The binder covers two neighboring features of its target: a β-strand whose backbone is free to pair with another strand, and the greasy, aromatic-rich side of a helix next to it. Loops at the margins add a few polar groups and a proline. The target is a beta family protein from Enterobacteriaceae, and the sequence used here may be only one domain of it. Every structure and every verdict below comes from computation, not from an experiment, so whether any of these designs really binds is unknown.

Target sequence: MSQHQYYPQLKWKPAEYESLMLLDQTTLSGFTPIITIPDIDWDYENECYKKSLSSYLSDFGINLAASWKANRPVLLDVKYLDKHGSSRHHPLDMCIQDARVNGKEIIPVVSPAYSTNYIHAVQRNLINGLAISITPQTWHQFTSLVNHLNIHPK
Starting binder, a 66-residue minibinder: DESFFIIIFKDGNDIYFIFPPGFNREFRNKLIKIVLEELRDDDDDPDDYEIKYTDGVVYIYRRSKR

Predicted structure:
Amino acid sequence: MSQHQYYPQLKWKPAEYESLMLLDQTTLSGFTPIITIPDIDWDYENECYKKSLSSYLSDFGINLAASWKANRPVLLDVKYLDKHGSSRHHPLDMCIQDARVNGKEIIPVVSPAYSTNYIHAVQRNLINGLAISITPQTWHQFTSLVNHLNIHPK
Amino acid sequence: DESFFIIIFKDGNDIYFIFPPGFNREFRNKLIKIVLEELRDDDDDPDDYEIKYTDGVVYIYRRSKR
């Protein structure tokens, strides 16, 4: 009972993450959010994304520190930003480093269906653990993913 | 078509697995076995770790040495 936490999903939009600032410490002790960052808006007139990846994520760490007052890590899924990254400059790395500079720790969310670049970014950022998102379509790949990520106690 | 999460926390030498309620025990045990086999490969002794099972949560942590 007291060993379980609740893991509500939360979209990374001001209306949702600013609500975290209103919670008292008793409420904060009972859950850890699974944060999903939405894709960058598309500019149909100019046929491009409205912001660069770095501009879009520039305030992530500051806003996380201002909204999440607990010390434990949040879970983070950047699947919608994967297409904007590369093998060496992934949005997951950017968010985790920016959070850490602002005193916040992150546990990455991953699925067997995510790209090689994403999975490699997770492998680089396993210090706090990981969360594996599973659907009926991806369940068969679960054991292979866990073995590939080489997760173990140290 | 709901997704489920298996959450694996690392806190130094401790690993905690959070499984959804009613998660299949065979698959849970397979995951734990994979983790324990990696301990042997890393020159760690699995006997130095304590495993505690509760409903939906598996704790794997290193016992303190005297």
């Amino acid at each position: 009972m007291s060993q379980h936490q609740y893991y509500p999903q939360l979209k990374w939009k001001p209306a949702e993450y600013e609500s975290l600032m209103l919670l008292d410490q008793t409420t904060l002790s009972g859950f850890t959010p699974i944060i999903t960052i939405p894709d960058i808006d598309w500019d149909y007139e100019n046929e491009c994304y409205k912001k660069s990846l770095s501009s879009y994520l520039s305030d992530f760490g500051i806003n996380l520190a201002a909204s999440w007052k607990a010390n434990r890590p949040v879970l983070l899924d950047v699947k919608y930003l994967d297409k904007h990254g590369s093998s060496r400059h992934h949005p997951l790395d950017m968010c985790i480093q920016d959070a850490r500079v602002n005193g916040k720790e992150i546990i990455p969310v991953v699925s067997p269906a995510y790209s090689t670049n994403y999975i490699h970014a997770v492998q680089r950022n396993l210090i706090n653990g990981l969360a594996i998102s599973i659907t009926p379509q991806t369940w068969h790949q679960f054991t292979s993913l866990v073995n590939h990520l080489n997760i173990h106690p140290k | 078509d709901e997704s489920f999460f298996i959450i694996i926390f690392k806190d130094g030498n401790d690993i905690y697995f959070i499984f959804p309620p009613g998660f299949n025990r065979e698959f849970r045990n397979k995951l734990i076995k994979i983790v324990l086999e990696e301990l042997r490969d890393d020159d760690d002794d699995p006997d130095d770790y304590e495993i505690k099972y509760t409903d939906g949560v598996v704790y794997i942590y290193r016992r303190s040495k005297r």

In the starting model, the binder's first strand does much of the work. Its residues F4, I6 and I8 form backbone hydrogen bonds with target residues I134, I132 and L130, while F5, I7 and F9 reach side chains such as I34, Y7, L75 and I107. The binder's first helix lies near W139, F142 and V146 on the target helix. Each round mutates the running best, and a variant replaces it only if the calculation favors it.

What happens if N13, in the loop after the binder's first strand, becomes glutamine (N13Q)? The mutation is favored by the calculation and is carried forward. N13 makes only slight contact with the target's P153 and K154, and Q13 makes no lasting contact at all. The whole pose shifts instead: binder residues L31, I34 and V35 now meet W139, while F23 and F27 leave it and F9 leaves Y7. The gain probably reflects this resettling around W139 rather than anything the glutamine touches.

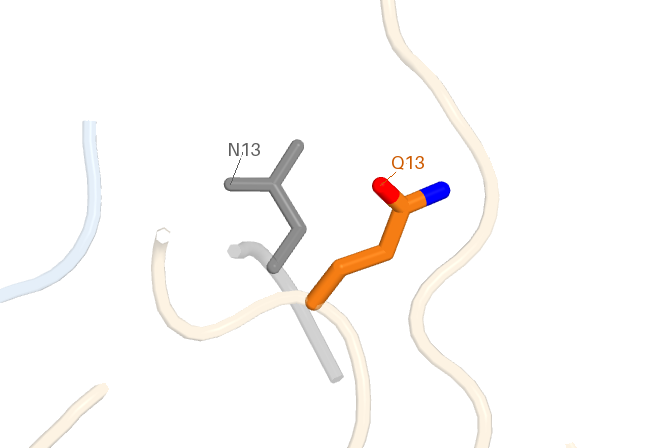
Close-up of N13Q, with the old binder laid onto the new pose, the old side chain in gray and the new one in orange; no target residue, which would be blue, is close enough to be drawn. In every panel, a dashed line is a polar contact in that particular model; some don't hold up in repeat predictions, and the text doesn't count them.

Can I6, in the middle of the first strand, lose one carbon and become valine (I6V)? This is computed to be unfavorable, and the running best stays. The backbone hydrogen bond to I132 survives, but the side chain no longer packs against F142. Valine is smaller than isoleucine, and it probably fills less of the space beside that aromatic ring.

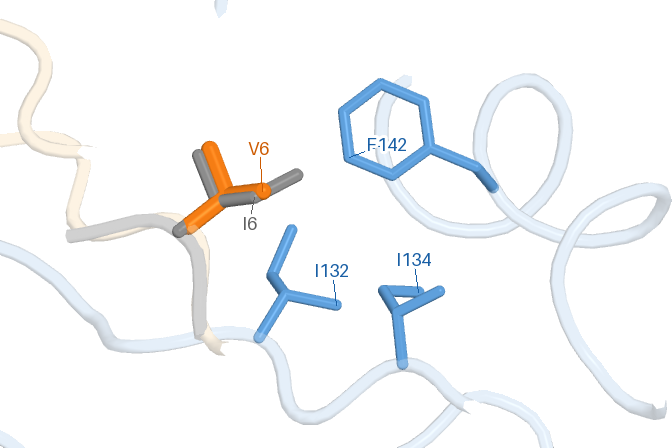
Close-up of I6V, with target residues I132, I134 and F142.

How does the end of the first helix respond when two neighbors both become valine, E38V/L39V? The pair comes out level by the score, so the running best is kept. V38 keeps the contacts E38 has with F142 and T143 and adds V146. V39, shorter than leucine, has only slight contact where L39 packs on V146 and P153. A gain at one position may be offsetting a loss at the other.

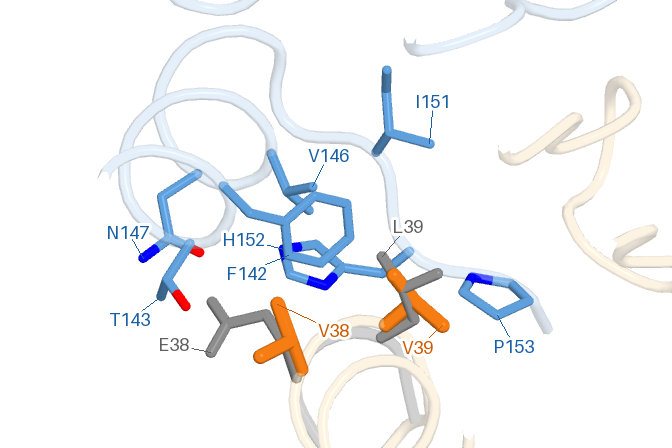
Close-up of E38V/L39V, with target residues F142, T143, V146, N147, I151, H152 and P153.

Does a methyl group help in the loop at G12 (G12A)? It is neither favored nor disfavored by the calculation, and the running best does not change. G12 only brushes P153, and A12 has no lasting contact, so there is little here to win or lose.

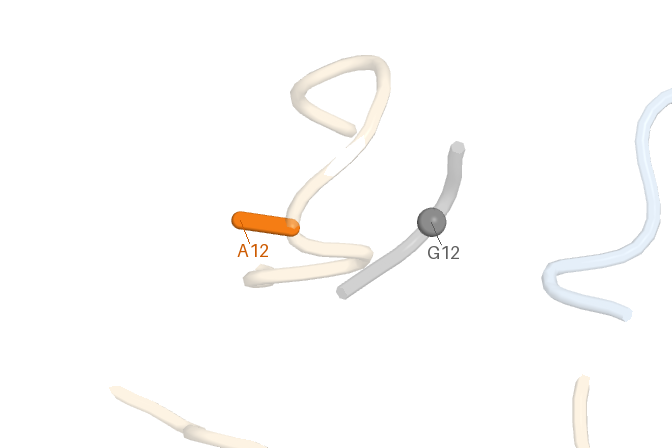
Close-up of G12A, with the old binder laid onto the new pose; no target residue is close enough to be drawn.

What if valine at 38 is paired with a tryptophan just past the helix, E38V/R40W? This double mutation is superior by the score and becomes the running best. V38 again packs on F142, T143 and V146, and its backbone also hydrogen-bonds to H152. R40 has no steady partner, whereas W40 lies against P153. A broad aromatic surface suits a proline, which may be part of the benefit, though the two changes are not tested apart.

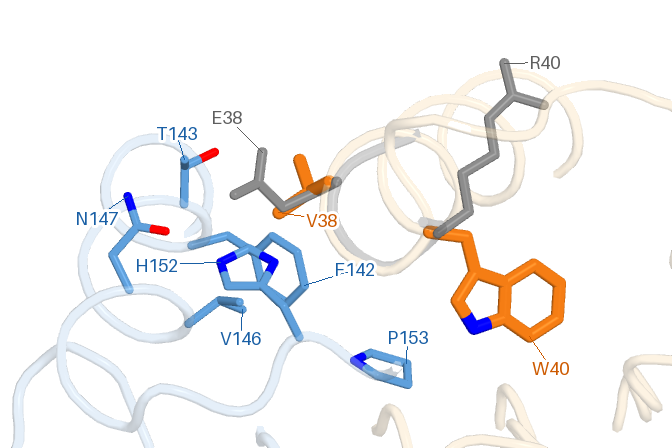
Close-up of E38V/R40W, with target residues F142, T143, V146, N147, H152 and P153.

Can the end of the first strand take a leucine while the helix takes a glutamate, F9L/L39E? The combination is strongly disfavored by the calculation and is dropped. Beforehand, F9 packs on I107 and L39 on V146; afterward, the model no longer places the binder reliably. A negative charge next to V146 is a plausible cause, but F9L is present too, so the blame cannot be assigned.

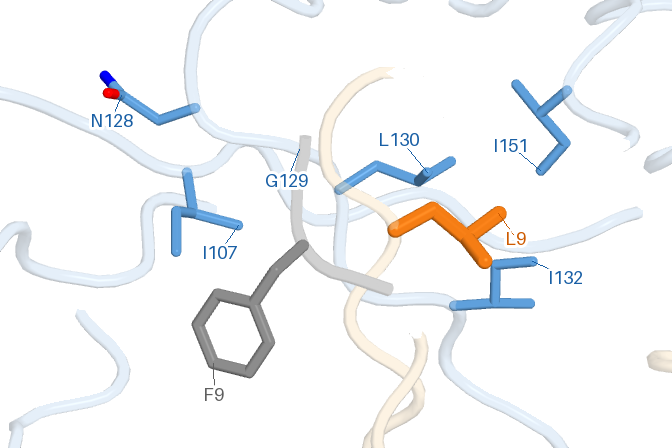
Close-up of F9L, with the variant laid onto the earlier design's pose and target residues I107, N128, G129, L130, I132 and I151.

Would reshaping three hydrophobic residues at once, I7W/F9L/L31M, improve the fit? The triple mutation is inferior by the score, and the running best stands. W7 keeps Y7 and L75 and gains I107, and M31 stays on W139. L9, however, loses I107 and just grazes G129, and the unchanged F4 comes away from W139. The smaller side chain at 9 may leave a gap, but three changes together cannot show which one costs most.

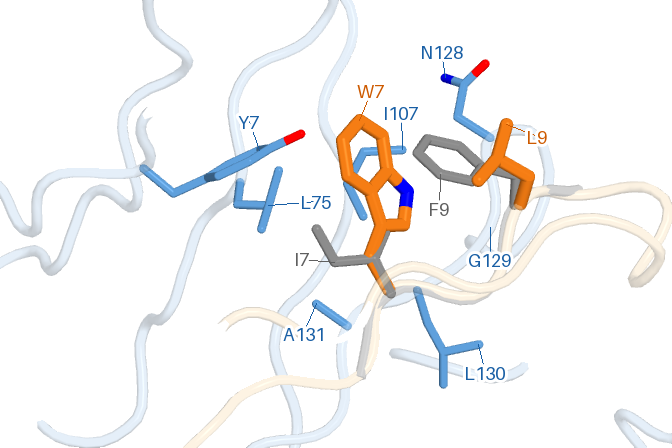
Close-up of I7W/F9L, with target residues Y7, L75, I107, N128, G129, L130 and A131.

How much polarity can the first strand and the loop after it accept, as in I6S/K10R? Very little in this pairing, which is computed to be highly unfavorable and is not kept. I6 has its backbone bond to I132 and its packing on F142, and K10 lies along I127 and N128; in the variant, no dependable placement remains. Serine is small and polar, a poor substitute beside F142, so it is the likelier culprit, though K10R is not separated from it.

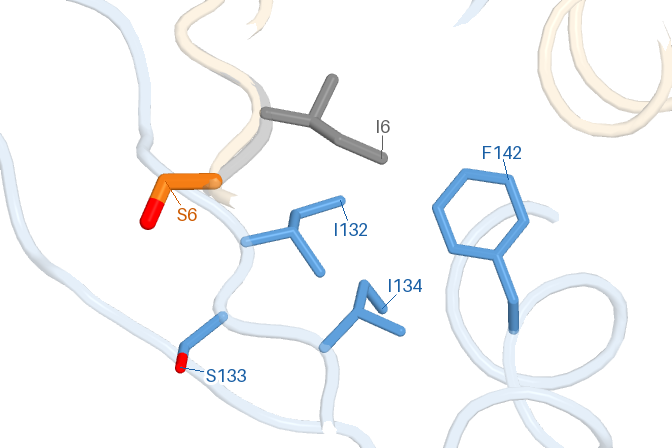
Close-up of I6S, with target residues I132, S133, I134 and F142.

What do three scattered changes do together, F4L in the first strand, L39V in the helix and Y59F in the fourth strand? They are favored by the calculation, and all three are carried forward. L4 keeps its backbone bond and packing with I134 but gives up W139. V39 swaps packing on V146 for light contact with F142 and H152. F59 loses the hydrogen bond Y59 makes to the backbone of Q5 and packs on Q3 and H4. Elsewhere I7 gains I107, while W40 lets go of P153. The ledger is mixed, and the contacts do not say which mutation helps.

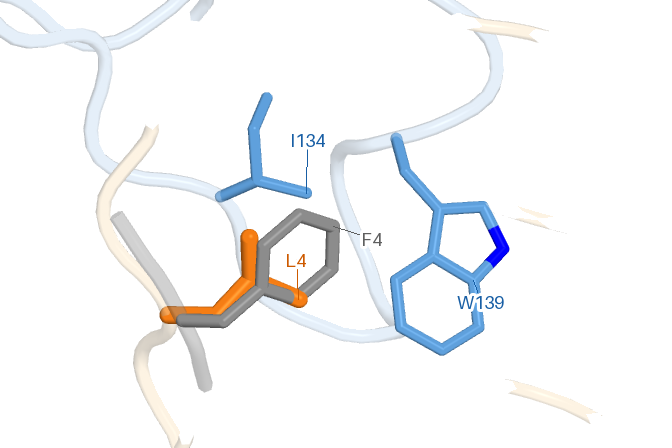
Close-up of F4L, with target residues I134 and W139.

Is there room for small polar adjustments away from the main contacts, F27Y/D55N? By the score the pair is inferior, so the running best remains. Neither F27 nor D55 has a steady target contact, Y27 finds none, and N55 merely touches Q5. The contacts leave the drop unexplained.

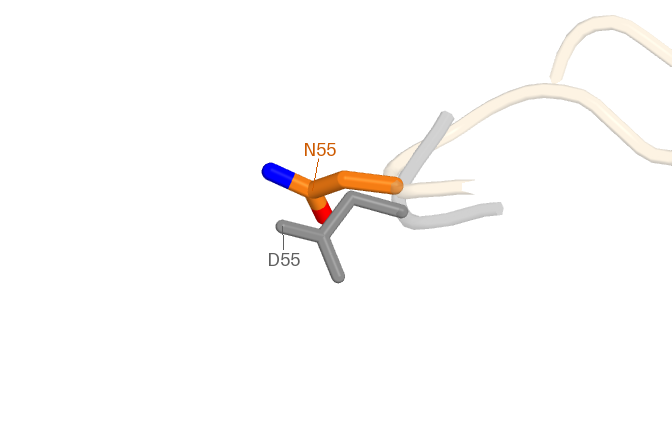
Close-up of D55N; no target residue is close enough to be drawn.

Does leucine at 9 fare differently beside a threonine in the next loop, F9L/D11T? The pair is heavily disfavored by the calculation and goes no further. L9 trades I107 for faint contact with N128 and G129, and I7 also loses I107 while K10 loses N128. Position 11 touches nothing before or after. The hydrophobic contact around I107 thins out, which may matter, but the share owed to each mutation is unknown.

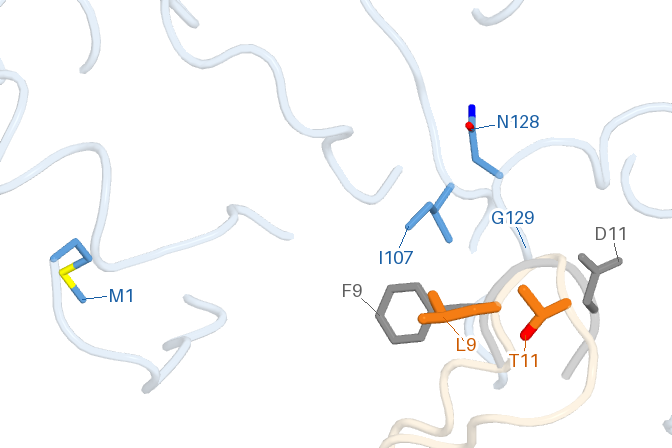
Close-up of F9L/D11T, with target residues M1, I107, N128 and G129.

Can the first helix hold a proline at V35 (V35P)? This single mutation is computed to be severely unfavorable, and the running best is unchanged. V35 packs on F142; with P35 the model has no trustworthy pose. Proline lacks the backbone hydrogen that a helix normally uses, so it probably disturbs the helix that carries several contacts.

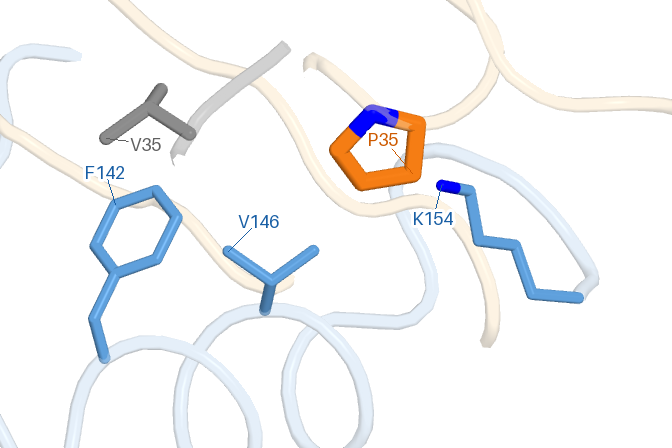
Close-up of V35P, with the variant laid onto the earlier design's pose and target residues F142, V146 and K154.

What do two new charges bring, S3E just before the first strand and I34K on the first helix? The pair is superior by the score and becomes the running best. S3 only skims S133, I134 and T135, while E3 hydrogen-bonds to S133 and packs on T135. I34 has no steady contact by this stage, and K34 lies against W139. E2 also meets P136, and W40 regains P153. Longer side chains that reach the target seem to suit both spots, though the two are never tested separately.

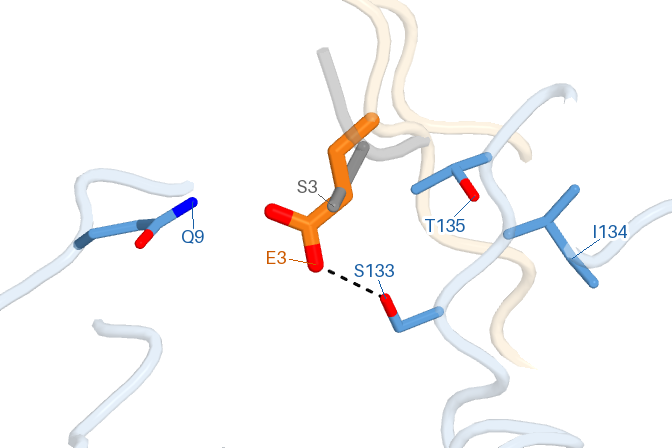
Close-up of S3E, with target residues Q9, S133, I134 and T135.

Can the edges be tuned further with E2N/T54R/I60L? No: the set is strongly disfavored by the calculation and is set aside. N2 still packs on P136, R54 only grazes Q3, and position 60 touches nothing either way. The visible losses are elsewhere, as I7 leaves I107 and V57 leaves Y7. Which mutation sets this off is not clear.

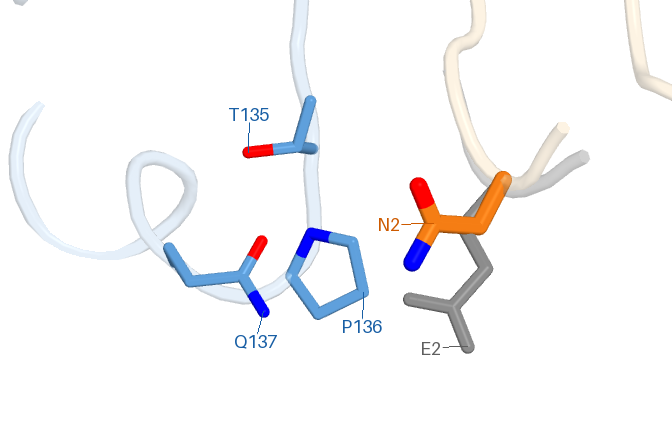
Close-up of E2N, with target residues T135, P136 and Q137.

Does K10 need its long, charged side chain, or will threonine do (K10T)? Threonine is computed to be neutral, and the running best stays in place. K10 packs on I127 and N128, whereas the side chain of T10 hydrogen-bonds to the backbone of I127. One polar contact seems to make up for the lost packing.

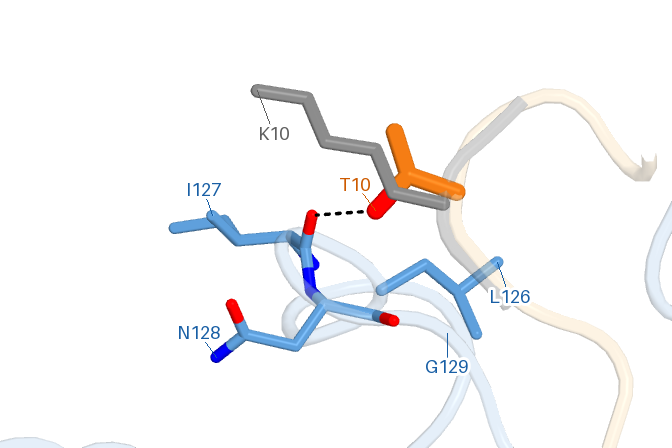
Close-up of K10T, with target residues L126, I127, N128 and G129.

What does a greasy residue do in the acidic loop after the helix, D44L? It makes no real difference by the score, so nothing is carried forward. Position 44 has no steady contact in either form. D41 picks up H152 while K10 loses I127, a small exchange that fits an even result.

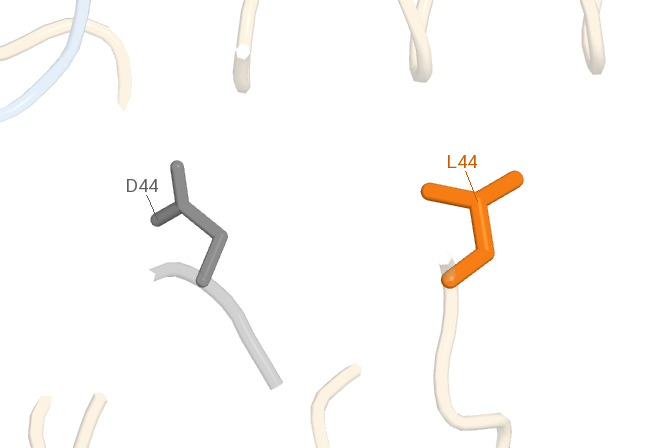
Close-up of D44L, with the old binder laid onto the new pose; no target residue is close enough to be drawn.

Can I18, in the second strand, become leucine alongside an arginine at 54, I18L/T54R? The pair is disfavored by the calculation, and the running best holds. L18 stays on Y7 and R54 packs on H4, yet I7 again loses I107 and V57 again loses Y7. Those two losses also accompany T54R in its earlier trio, which invites suspicion but proves nothing, since T54R is never tried alone.

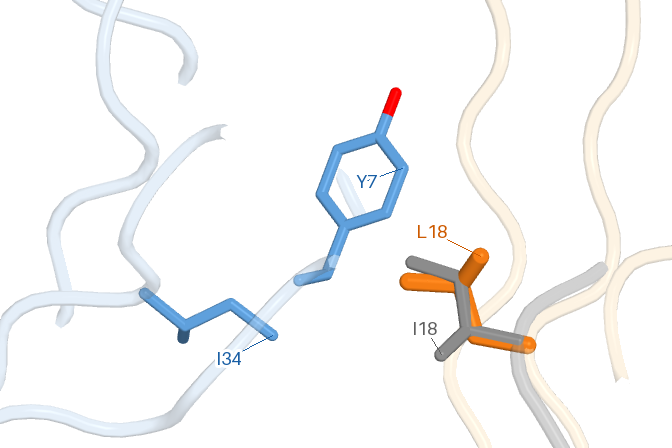
Close-up of I18L, with target residues Y7 and I34.

And what does F9L do with no other mutation beside it? On its own it is level by the score, and the running best is retained. L9 has only light contact with I107, N128 and G129, I7 loses I107, and K10 loses I127. The contacts thin out without a predicted penalty, so the earlier failures containing F9L cannot simply be pinned on it, although those were built on earlier versions of the binder.

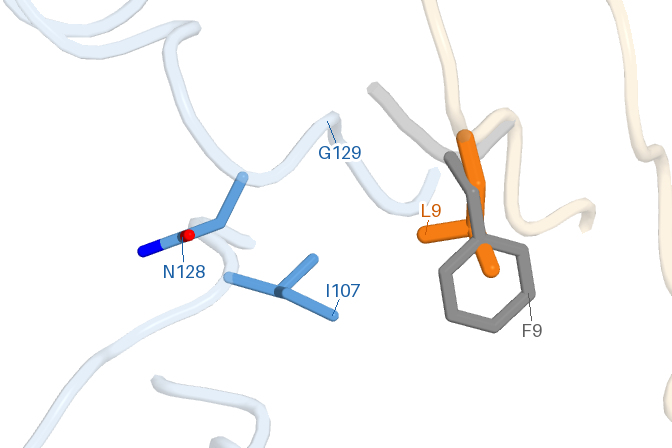
Close-up of F9L, with target residues I107, N128 and G129.

The overall best is therefore the design carrying N13Q, E38V/R40W, F4L/L39V/Y59F and S3E/I34K, and it is computed to be far superior to the start.

Final binder: DEELFIIIFKDGQDIYFIFPPGFNREFRNKLIKKVLEVVWDDDDDPDDYEIKYTDGVVFIYRRSKR

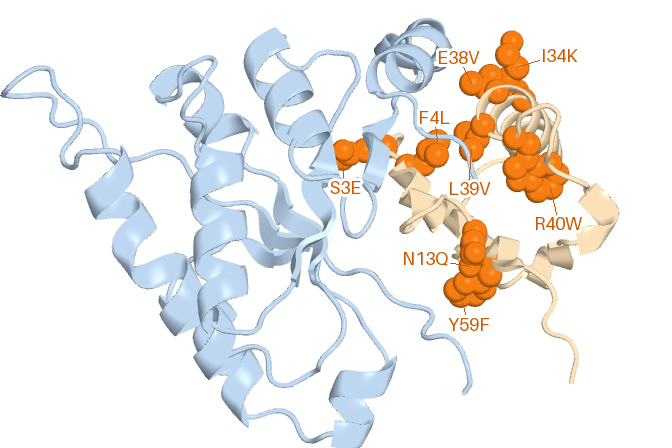
The whole final complex, with the target in pale blue, the binder in pale orange, and the side chains that differ from the start as orange spheres.

What does this target want from a binder? The predictions favor a first strand that pairs its backbone with I134, I132 and L130 through positions 4, 6 and 8. Position 6 should stay isoleucine: valine alone is unfavorable, and serine fails badly in company with K10R. Position 7 does well as isoleucine among Y7, L75 and I107, with tryptophan tested only in a losing trio. Position 9 accepts leucine by itself in the last background, but phenylalanine is the safer choice. On the helix, position 35 calls for a hydrophobic residue near W139 and F142, and never proline. Valine at 38 suits F142, T143 and V146, and tryptophan at 40 can cover P153. Valine is accepted at 39, while glutamate there is suspect. Glutamate at 3, near S133 and T135, and lysine at 34, against W139, are favored as a pair. Position 10 can be lysine or threonine, and positions 12 and 44 matter little. Arginine at 54 deserves caution, having appeared only in losing combinations.